The target is the DUF7768 domain-containing protein from Actinobacteria bacterium ADurb.Bin444.

Target sequence: MKLIYTAGPYRAATPYDVRRNIERARDVAAALWRMGWAVVCPHANSAHLDGVVPEERFLEGDLEMLRRCDALVLIPGWHVSEGSRAEKAEAERHGIPVYVWPHDGAVLAGEVGATP

Starting design, an antibody Fv with VH and VL each numbered sequentially from its own first residue: VH: QVQLQHSGGGLEQPGGSLRISCAASGFTISGSRMSWVRQAPGKGLQWVSTIYGSGDTIHYADSVRGRFTVSRDTSKNMVYLQMNSLRVEDTALYYCVKMHKNRDFWGQGTLVTVSS VL: DIQMTQSPATLSVSPGETVTLSCRASQSIRSYLAWYRHKAGQAPMILVSGASNRASGAPARFSGSGYGTEFTLTITSLQSEDFAVYYCLQYYSFTFTFGQGTKVEVK

No binding was measured: the structures and the effects described here all come from a structure prediction model.

Q: Step 1 makes the substitution Y91I in the third CDR loop of VL, trading an aromatic ring for a branched aliphatic side chain. What does that do to the design?

A: The predicted effect is negative, so the starting design remains the best design so far. In that design, VL Y91 lies against the target's R93, a helix residue. With I91 the model no longer settles on a trustworthy placement, so no new contacts can be read. A plausible reason is that a flat aromatic ring suits the long, positively charged arginine better than isoleucine does.

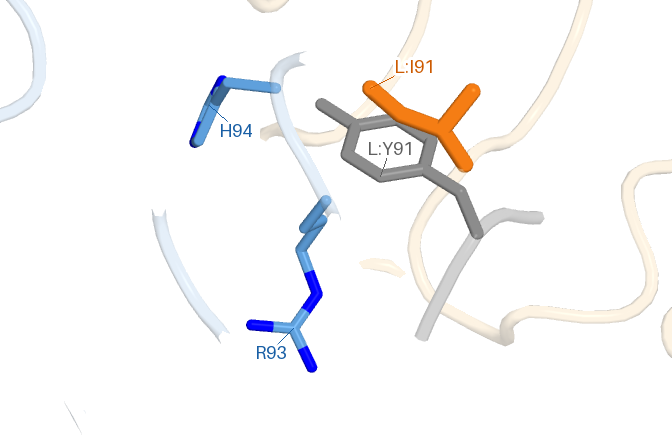
VL Y91I, with the old side chain in gray, the new one in orange and the target's R93 and H94 in blue. Here and below, any dashes link polar atoms that lie close in one sampled model; the discussion ignores those that don't recur across predictions.

Q: Step 2 returns to the starting design and turns to VH, where G31 sits in the first CDR loop. The substitution is G31E. How does a long, charged side chain fare in place of none at all?

A: G31E is a poorer predicted binder, and it is not kept. VH G31 pairs backbone to backbone with the target's V98, on a strand, through a hydrogen bond. The E31 variant gives no reliable pose, so the fate of that bond is unknown. Perhaps the added bulk is hard to fit where the two backbones run so close.

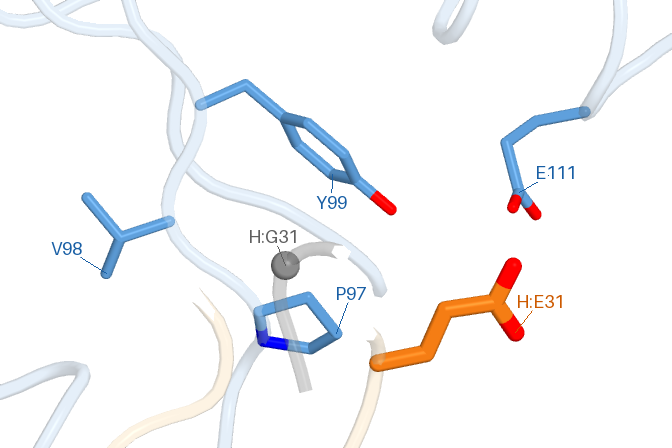
VH G31E, shown with the target's P97, V98, Y99 and E111.

Q: In step 3 the substitution is Y32D, in the first CDR loop of VL. What follows when a large aromatic residue becomes a small acidic one?

A: The modelled interaction gets weaker, and Y32 stays. In the best design so far, VL Y32 hydrogen-bonds to the target's E90 and rests against both E90 and R93 on the same helix. The model finds no dependable arrangement for D32. Charge may be part of the reason: aspartate and the target's E90 are both negative, so they would tend to repel.

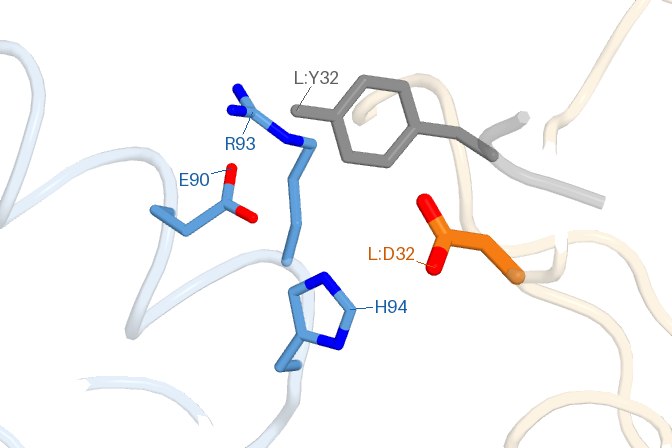
VL Y32D, shown with the target's E90, R93 and H94.

Q: Step 4 tries H100R in the third CDR loop of VH. Does a longer, positively charged side chain serve as well as histidine?

A: It does not, according to the model: H100R is a poorer predicted binder, and the starting design still leads. VH H100 sits against the target's P97, in a loop. R100 leaves the model without a confident placement. One possible reason is size, since arginine is longer than histidine and may not fit the same space beside the proline.

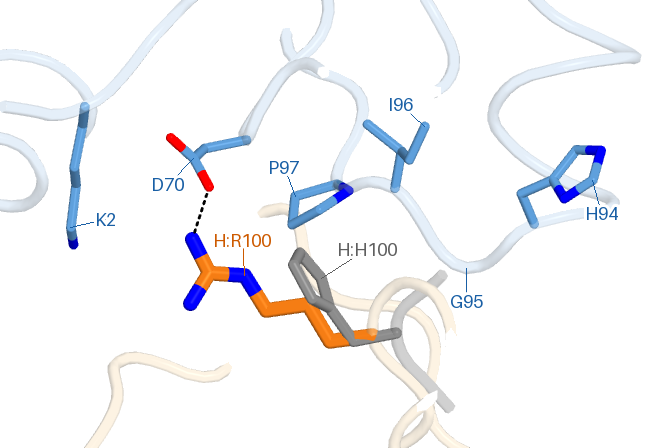
VH H100R, shown with the target's K2, D70, H94, G95, I96 and P97.

Q: Step 5 moves one residue along the same VH loop, to K101D, which reverses the side chain's charge. What becomes of the design?

A: The predicted effect is again negative, and K101 is retained. This lysine has many roles: its side chain forms a salt bridge with the target's D70 and hydrogen-bonds to the backbone of C69, its backbone pairs with that of H94, and it also lies against I96. None of this can be traced in the variant, whose pose is uncertain. The likely trouble is charge, because D101 would set a negative group near the negative D70.

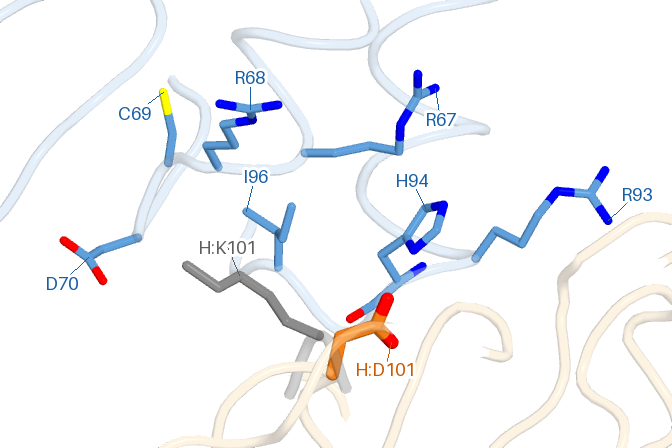
VH K101D, shown with the target's R67, R68, C69, D70, R93, H94 and I96.

Q: Step 6 goes to the second CDR loop of VH with the substitution G55E. In the starting design G55 has no lasting contact with the target. What does a glutamate add there?

A: G55E is a far better predicted binder, and it becomes the best design so far. E55 now rests against the target's V100, a strand residue. Its neighbor VH S54 also gains two contacts, a backbone-to-backbone hydrogen bond with V98 and another hydrogen bond to D104. The simplest inference is reach: glycine has no side chain to extend toward the strand, and glutamate has a long one.

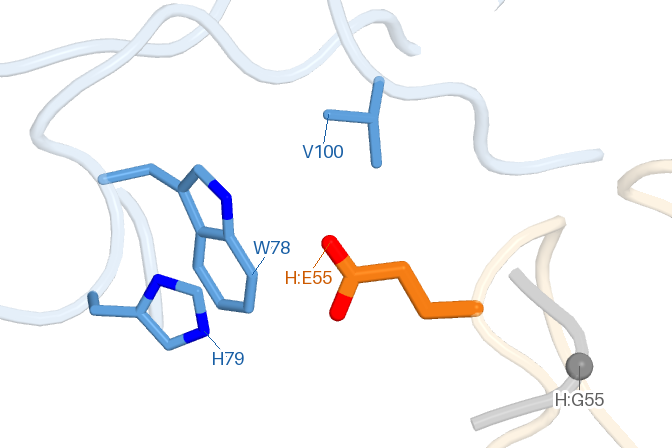
VH G55E, with the old binder laid onto the new pose, beside the target's W78, H79 and V100.

Q: Step 7 keeps E55 and adds S30F in the first CDR loop of VH. What changes when a small polar residue gives way to a large aromatic one?

A: The modelled interaction gets much stronger, and F30 is carried forward along with E55. S30 offers only a hydrogen bond from its backbone to the target's Y99. F30 keeps that bond and also covers Y99, D104 and V107. Elsewhere, VH Y52 picks up hydrogen bonds to the backbones of E92 and I96 and packs against I96, while VH T28 loses its hydrogen bond to E111. Phenylalanine probably helps by giving the aromatic Y99 and the greasy V107 a broad nonpolar partner.

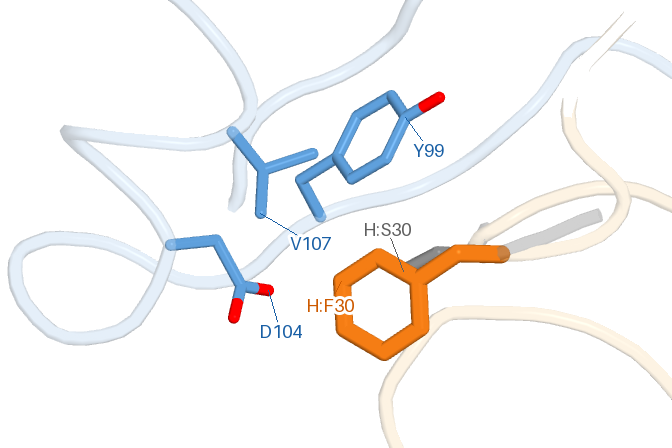
VH S30F, shown with the target's Y99, D104 and V107.

Q: Step 8 tests T50V in the second CDR loop of VH. The two side chains are close in size, but valine lacks threonine's hydroxyl. Does the difference matter?

A: It matters a great deal in the prediction: T50V is a far poorer predicted binder, and the design with E55 and F30 stays in front. VH T50 makes only slight contact with the target's E92, and V50 yields no confident pose. The contacts do not explain so large a drop. Losing a polar group near a charged glutamate may contribute.

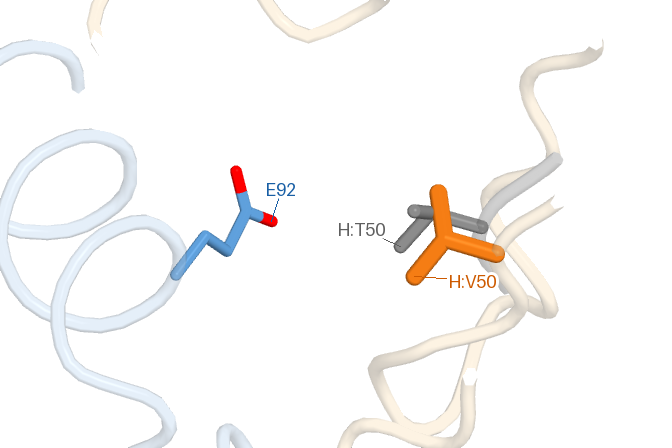
VH T50V, shown with the target's E92.

Q: Step 9 makes the substitution S32R in the first CDR loop of VH, on the design with E55 and F30. What can a long, positively charged side chain do from here?

A: The predicted effect is positive, and R32 joins E55 and F30 in the best design so far. S32 has only a faint contact with the target's P97. R32 packs on P97, forms a salt bridge with E111, and hydrogen-bonds to Y99 and to the backbone of T115. Around it, VH F27 now packs on T115, T28 regains its hydrogen bond to E111, and K98 bonds to the backbone of P116. In exchange, the backbone bond from F30 to Y99 and the bond from R33 to the backbone of R93 disappear. Opposite charges, arginine against glutamate, are the likeliest source of the gain.

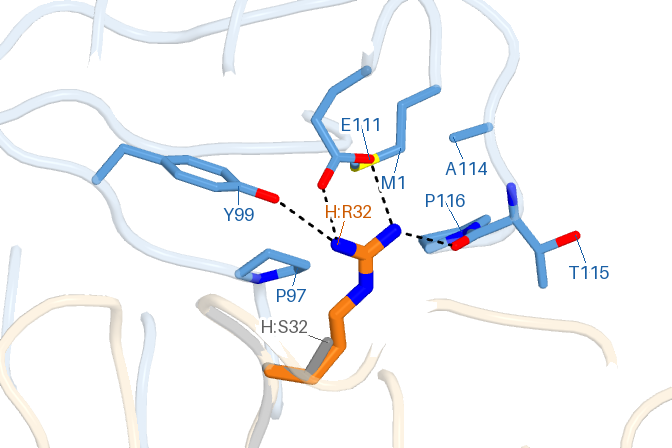
VH S32R, shown with the target's M1, P97, Y99, E111, A114, T115 and P116.

Q: Step 10 places a bulky nonpolar residue in the second CDR loop of VH, with G53L. Is there a use for it?

A: Not in this model, where G53L is a far poorer predicted binder and G53 stays. The glycine only grazes the target's V98, and L53 finds no lasting contact of its own. The losses lie nearby: T28 no longer bonds to E111, R33 no longer packs on E92, and Y52 leaves A91. New contacts from R32 to P116 and from R33 to the backbone of R93 do not make up for them. A leucine may simply be too large for this spot.

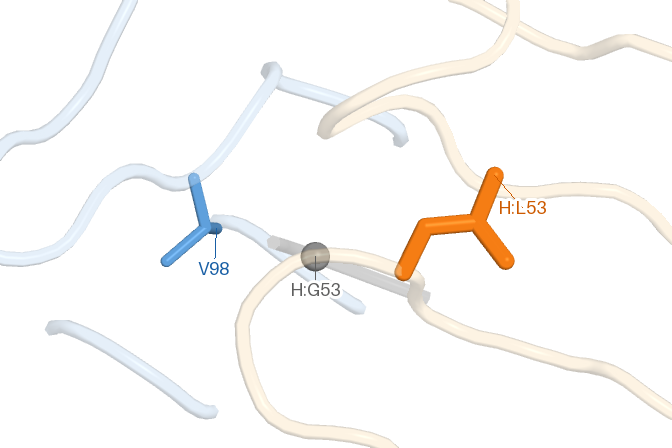
VH G53L, shown with the target's V98.

Q: Step 11 revisits VH position 30 with F30Y, which keeps the ring and adds a hydroxyl. Does the extra polar group count for anything?

A: There is no clear change in predicted binding, so F30 stays. Y30 packs on the same three target residues, Y99, D104 and V107, and adds a hydrogen bond to D104. That bond brings no visible benefit. The shared aromatic ring probably matters more than the hydroxyl.

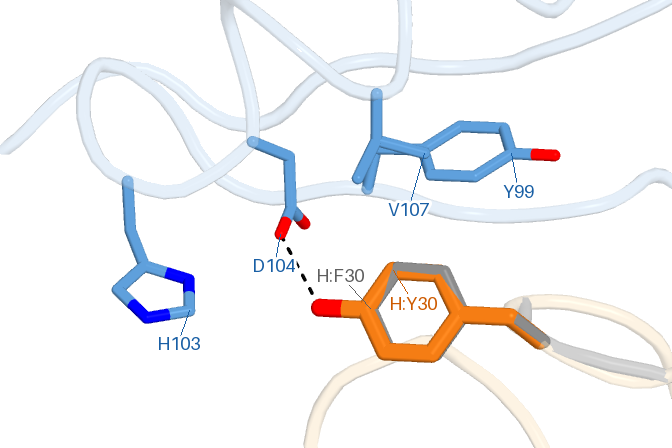
VH F30Y, shown with the target's Y99, H103, D104 and V107.

Q: Step 12 comes back to VH position 31, this time with G31L, bulky but uncharged. How does it compare with the glycine?

A: G31L is a poorer predicted binder, and the glycine is retained. L31 packs on the target's Y99, but the backbone pairing with V98 is gone. F30 also loses its packing on Y99 and D104, and T28 its bond to E111. Some contacts appear, from R33 to the backbone of R93 and from H100 to I96 and the backbone of D70. As with the glutamate tried here earlier, a side chain of any size may crowd the strand.

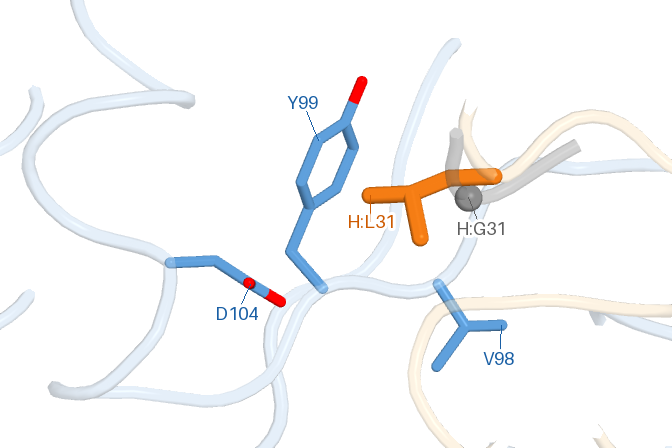
VH G31L, shown with the target's V98, Y99 and D104.

Q: Step 13 makes the substitution F30I, which keeps VH position 30 nonpolar but removes the ring. Is greasiness enough?

A: Apparently not: the modelled interaction gets weaker, and F30 remains. I30 still packs on the target's V107 and has a backbone hydrogen bond to Y99, but it no longer packs on Y99 or D104. Three neighboring contacts vanish too, F27 with T115, T28 with E111 and R33 with E92. Isoleucine is smaller and has no ring, which probably leaves it less surface to cover the site.

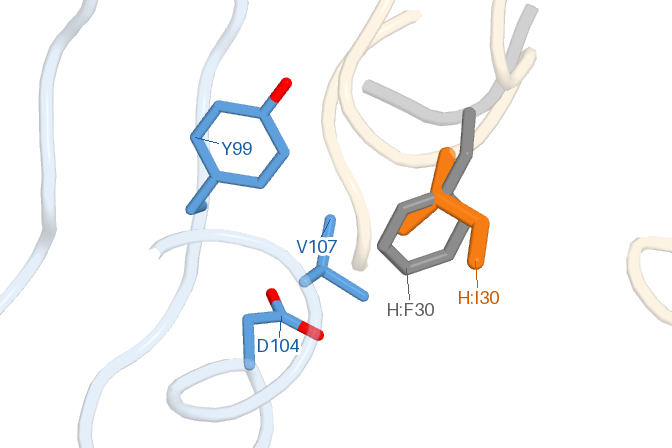
VH F30I, shown with the target's Y99, D104 and V107.

Q: Step 14 tries G53I, a branched side chain at the VH position where leucine was tested. Does the different shape help?

A: The predicted effect is strongly negative, and G53 holds its place. I53 has no lasting contact with the target. S54 gains a hydrogen bond to the backbone of V98, yet R33 stops packing on E92, and Y52 loses both its packing on A91 and its bond to the backbone of E92. Bulk again looks like the likely problem.

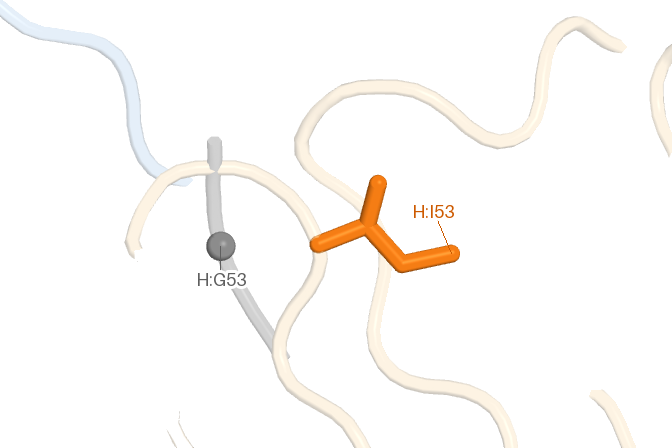
VH G53I, with the old binder laid onto the new pose and no target residue close enough to be drawn.

Q: Step 15 stays at VH position 53 with G53S, the smallest side chain tried there. Is a serine small enough?

A: Even serine makes a far poorer predicted binder, so the glycine is kept. S53 does pack on the target's V98, and R33 gains a bond to the backbone of R93. But T28 loses E111, R33 loses its packing on E92, and Y52 loses A91, the same three losses seen with leucine. It seems that any side chain here, even a small one, disturbs the contacts around it.

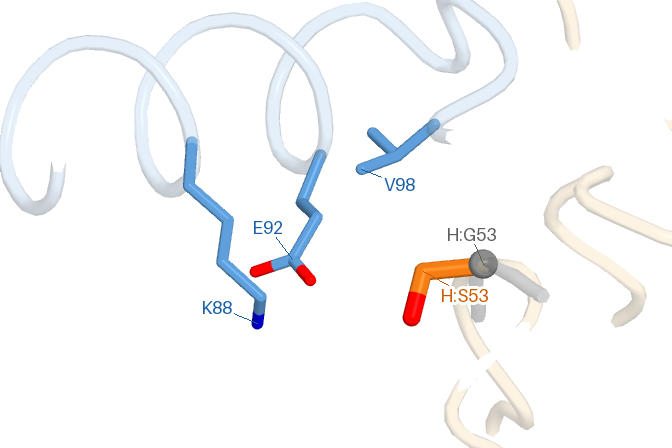
VH G53S, shown with the target's K88, E92 and V98.

Q: Step 16 makes the substitution E55D, shortening the acidic side chain in the second CDR loop of VH while keeping its charge. Does the length matter?

A: The two versions come out about level in the prediction, and E55 stays. D55 gives up the packing on the target's V100 but forms a salt bridge with K88. Y52 gains a bond to the backbone of A91, and S54 one to the backbone of V100. The attraction between aspartate and the positive lysine may offset the lost packing.

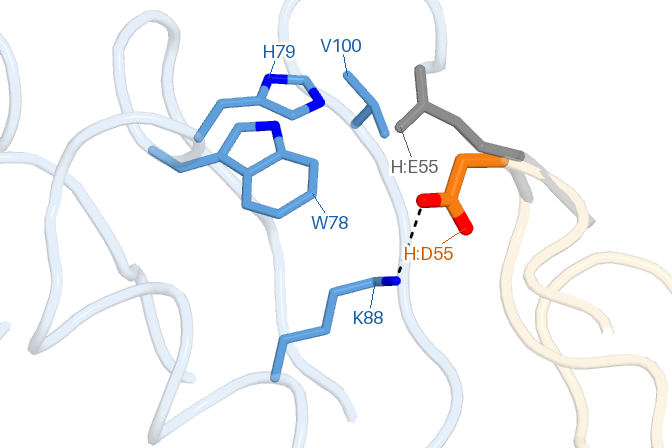
VH E55D, shown with the target's W78, H79, K88 and V100.

The best design overall carries three substitutions, all in VH: G55E, S30F and S32R. It is a far better predicted binder than the starting design.

Final design: VH: QVQLQHSGGGLEQPGGSLRISCAASGFTIFGRRMSWVRQAPGKGLQWVSTIYGSEDTIHYADSVRGRFTVSRDTSKNMVYLQMNSLRVEDTALYYCVKMHKNRDFWGQGTLVTVSS VL: DIQMTQSPATLSVSPGETVTLSCRASQSIRSYLAWYRHKAGQAPMILVSGASNRASGAPARFSGSGYGTEFTLTITSLQSEDFAVYYCLQYYSFTFTFGQGTKVEVK

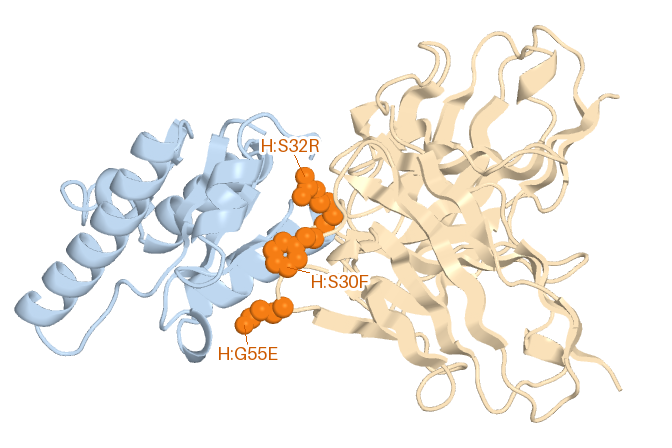
The whole final complex, with the target in pale blue, the binder in pale orange and the side chains that differ from the start as orange spheres.

What does this target want from a binder? The predictions favor a VH that does most of the work along the target's strand residues V98, Y99 and V100 and the nearby E111, with VL holding the helix around E90 and R93.

At VH position 30 they favor an aromatic side chain over Y99, D104 and V107. Phenylalanine and tyrosine do equally well, while serine and isoleucine fall behind. At position 32 a long, positive arginine is favored, facing E111, though it is the only replacement tried there. At position 55 an acidic residue is favored over glycine, and glutamate and aspartate perform alike despite different contacts.

Glycine is favored at VH positions 31 and 53. Both replacements at 31 and all three at 53 do worse, whether large or, at 53, small. Threonine is favored at position 50, for reasons the contacts leave unclear. In the third CDR loop, the predictions favor keeping a positive lysine at 101, near D70, and the histidine at 100.

On VL, tyrosines are favored at positions 32 and 91, beside E90 and R93, though each rests on a single test. VH Y52, R33 and T28 also touch the target but were never varied, so their importance is only suggested by their contacts.

The things to avoid, on these predictions, are an acidic residue at VH 101 or VL 32, a side chain at VH 31 or 53, and the loss of the ring at VH 30.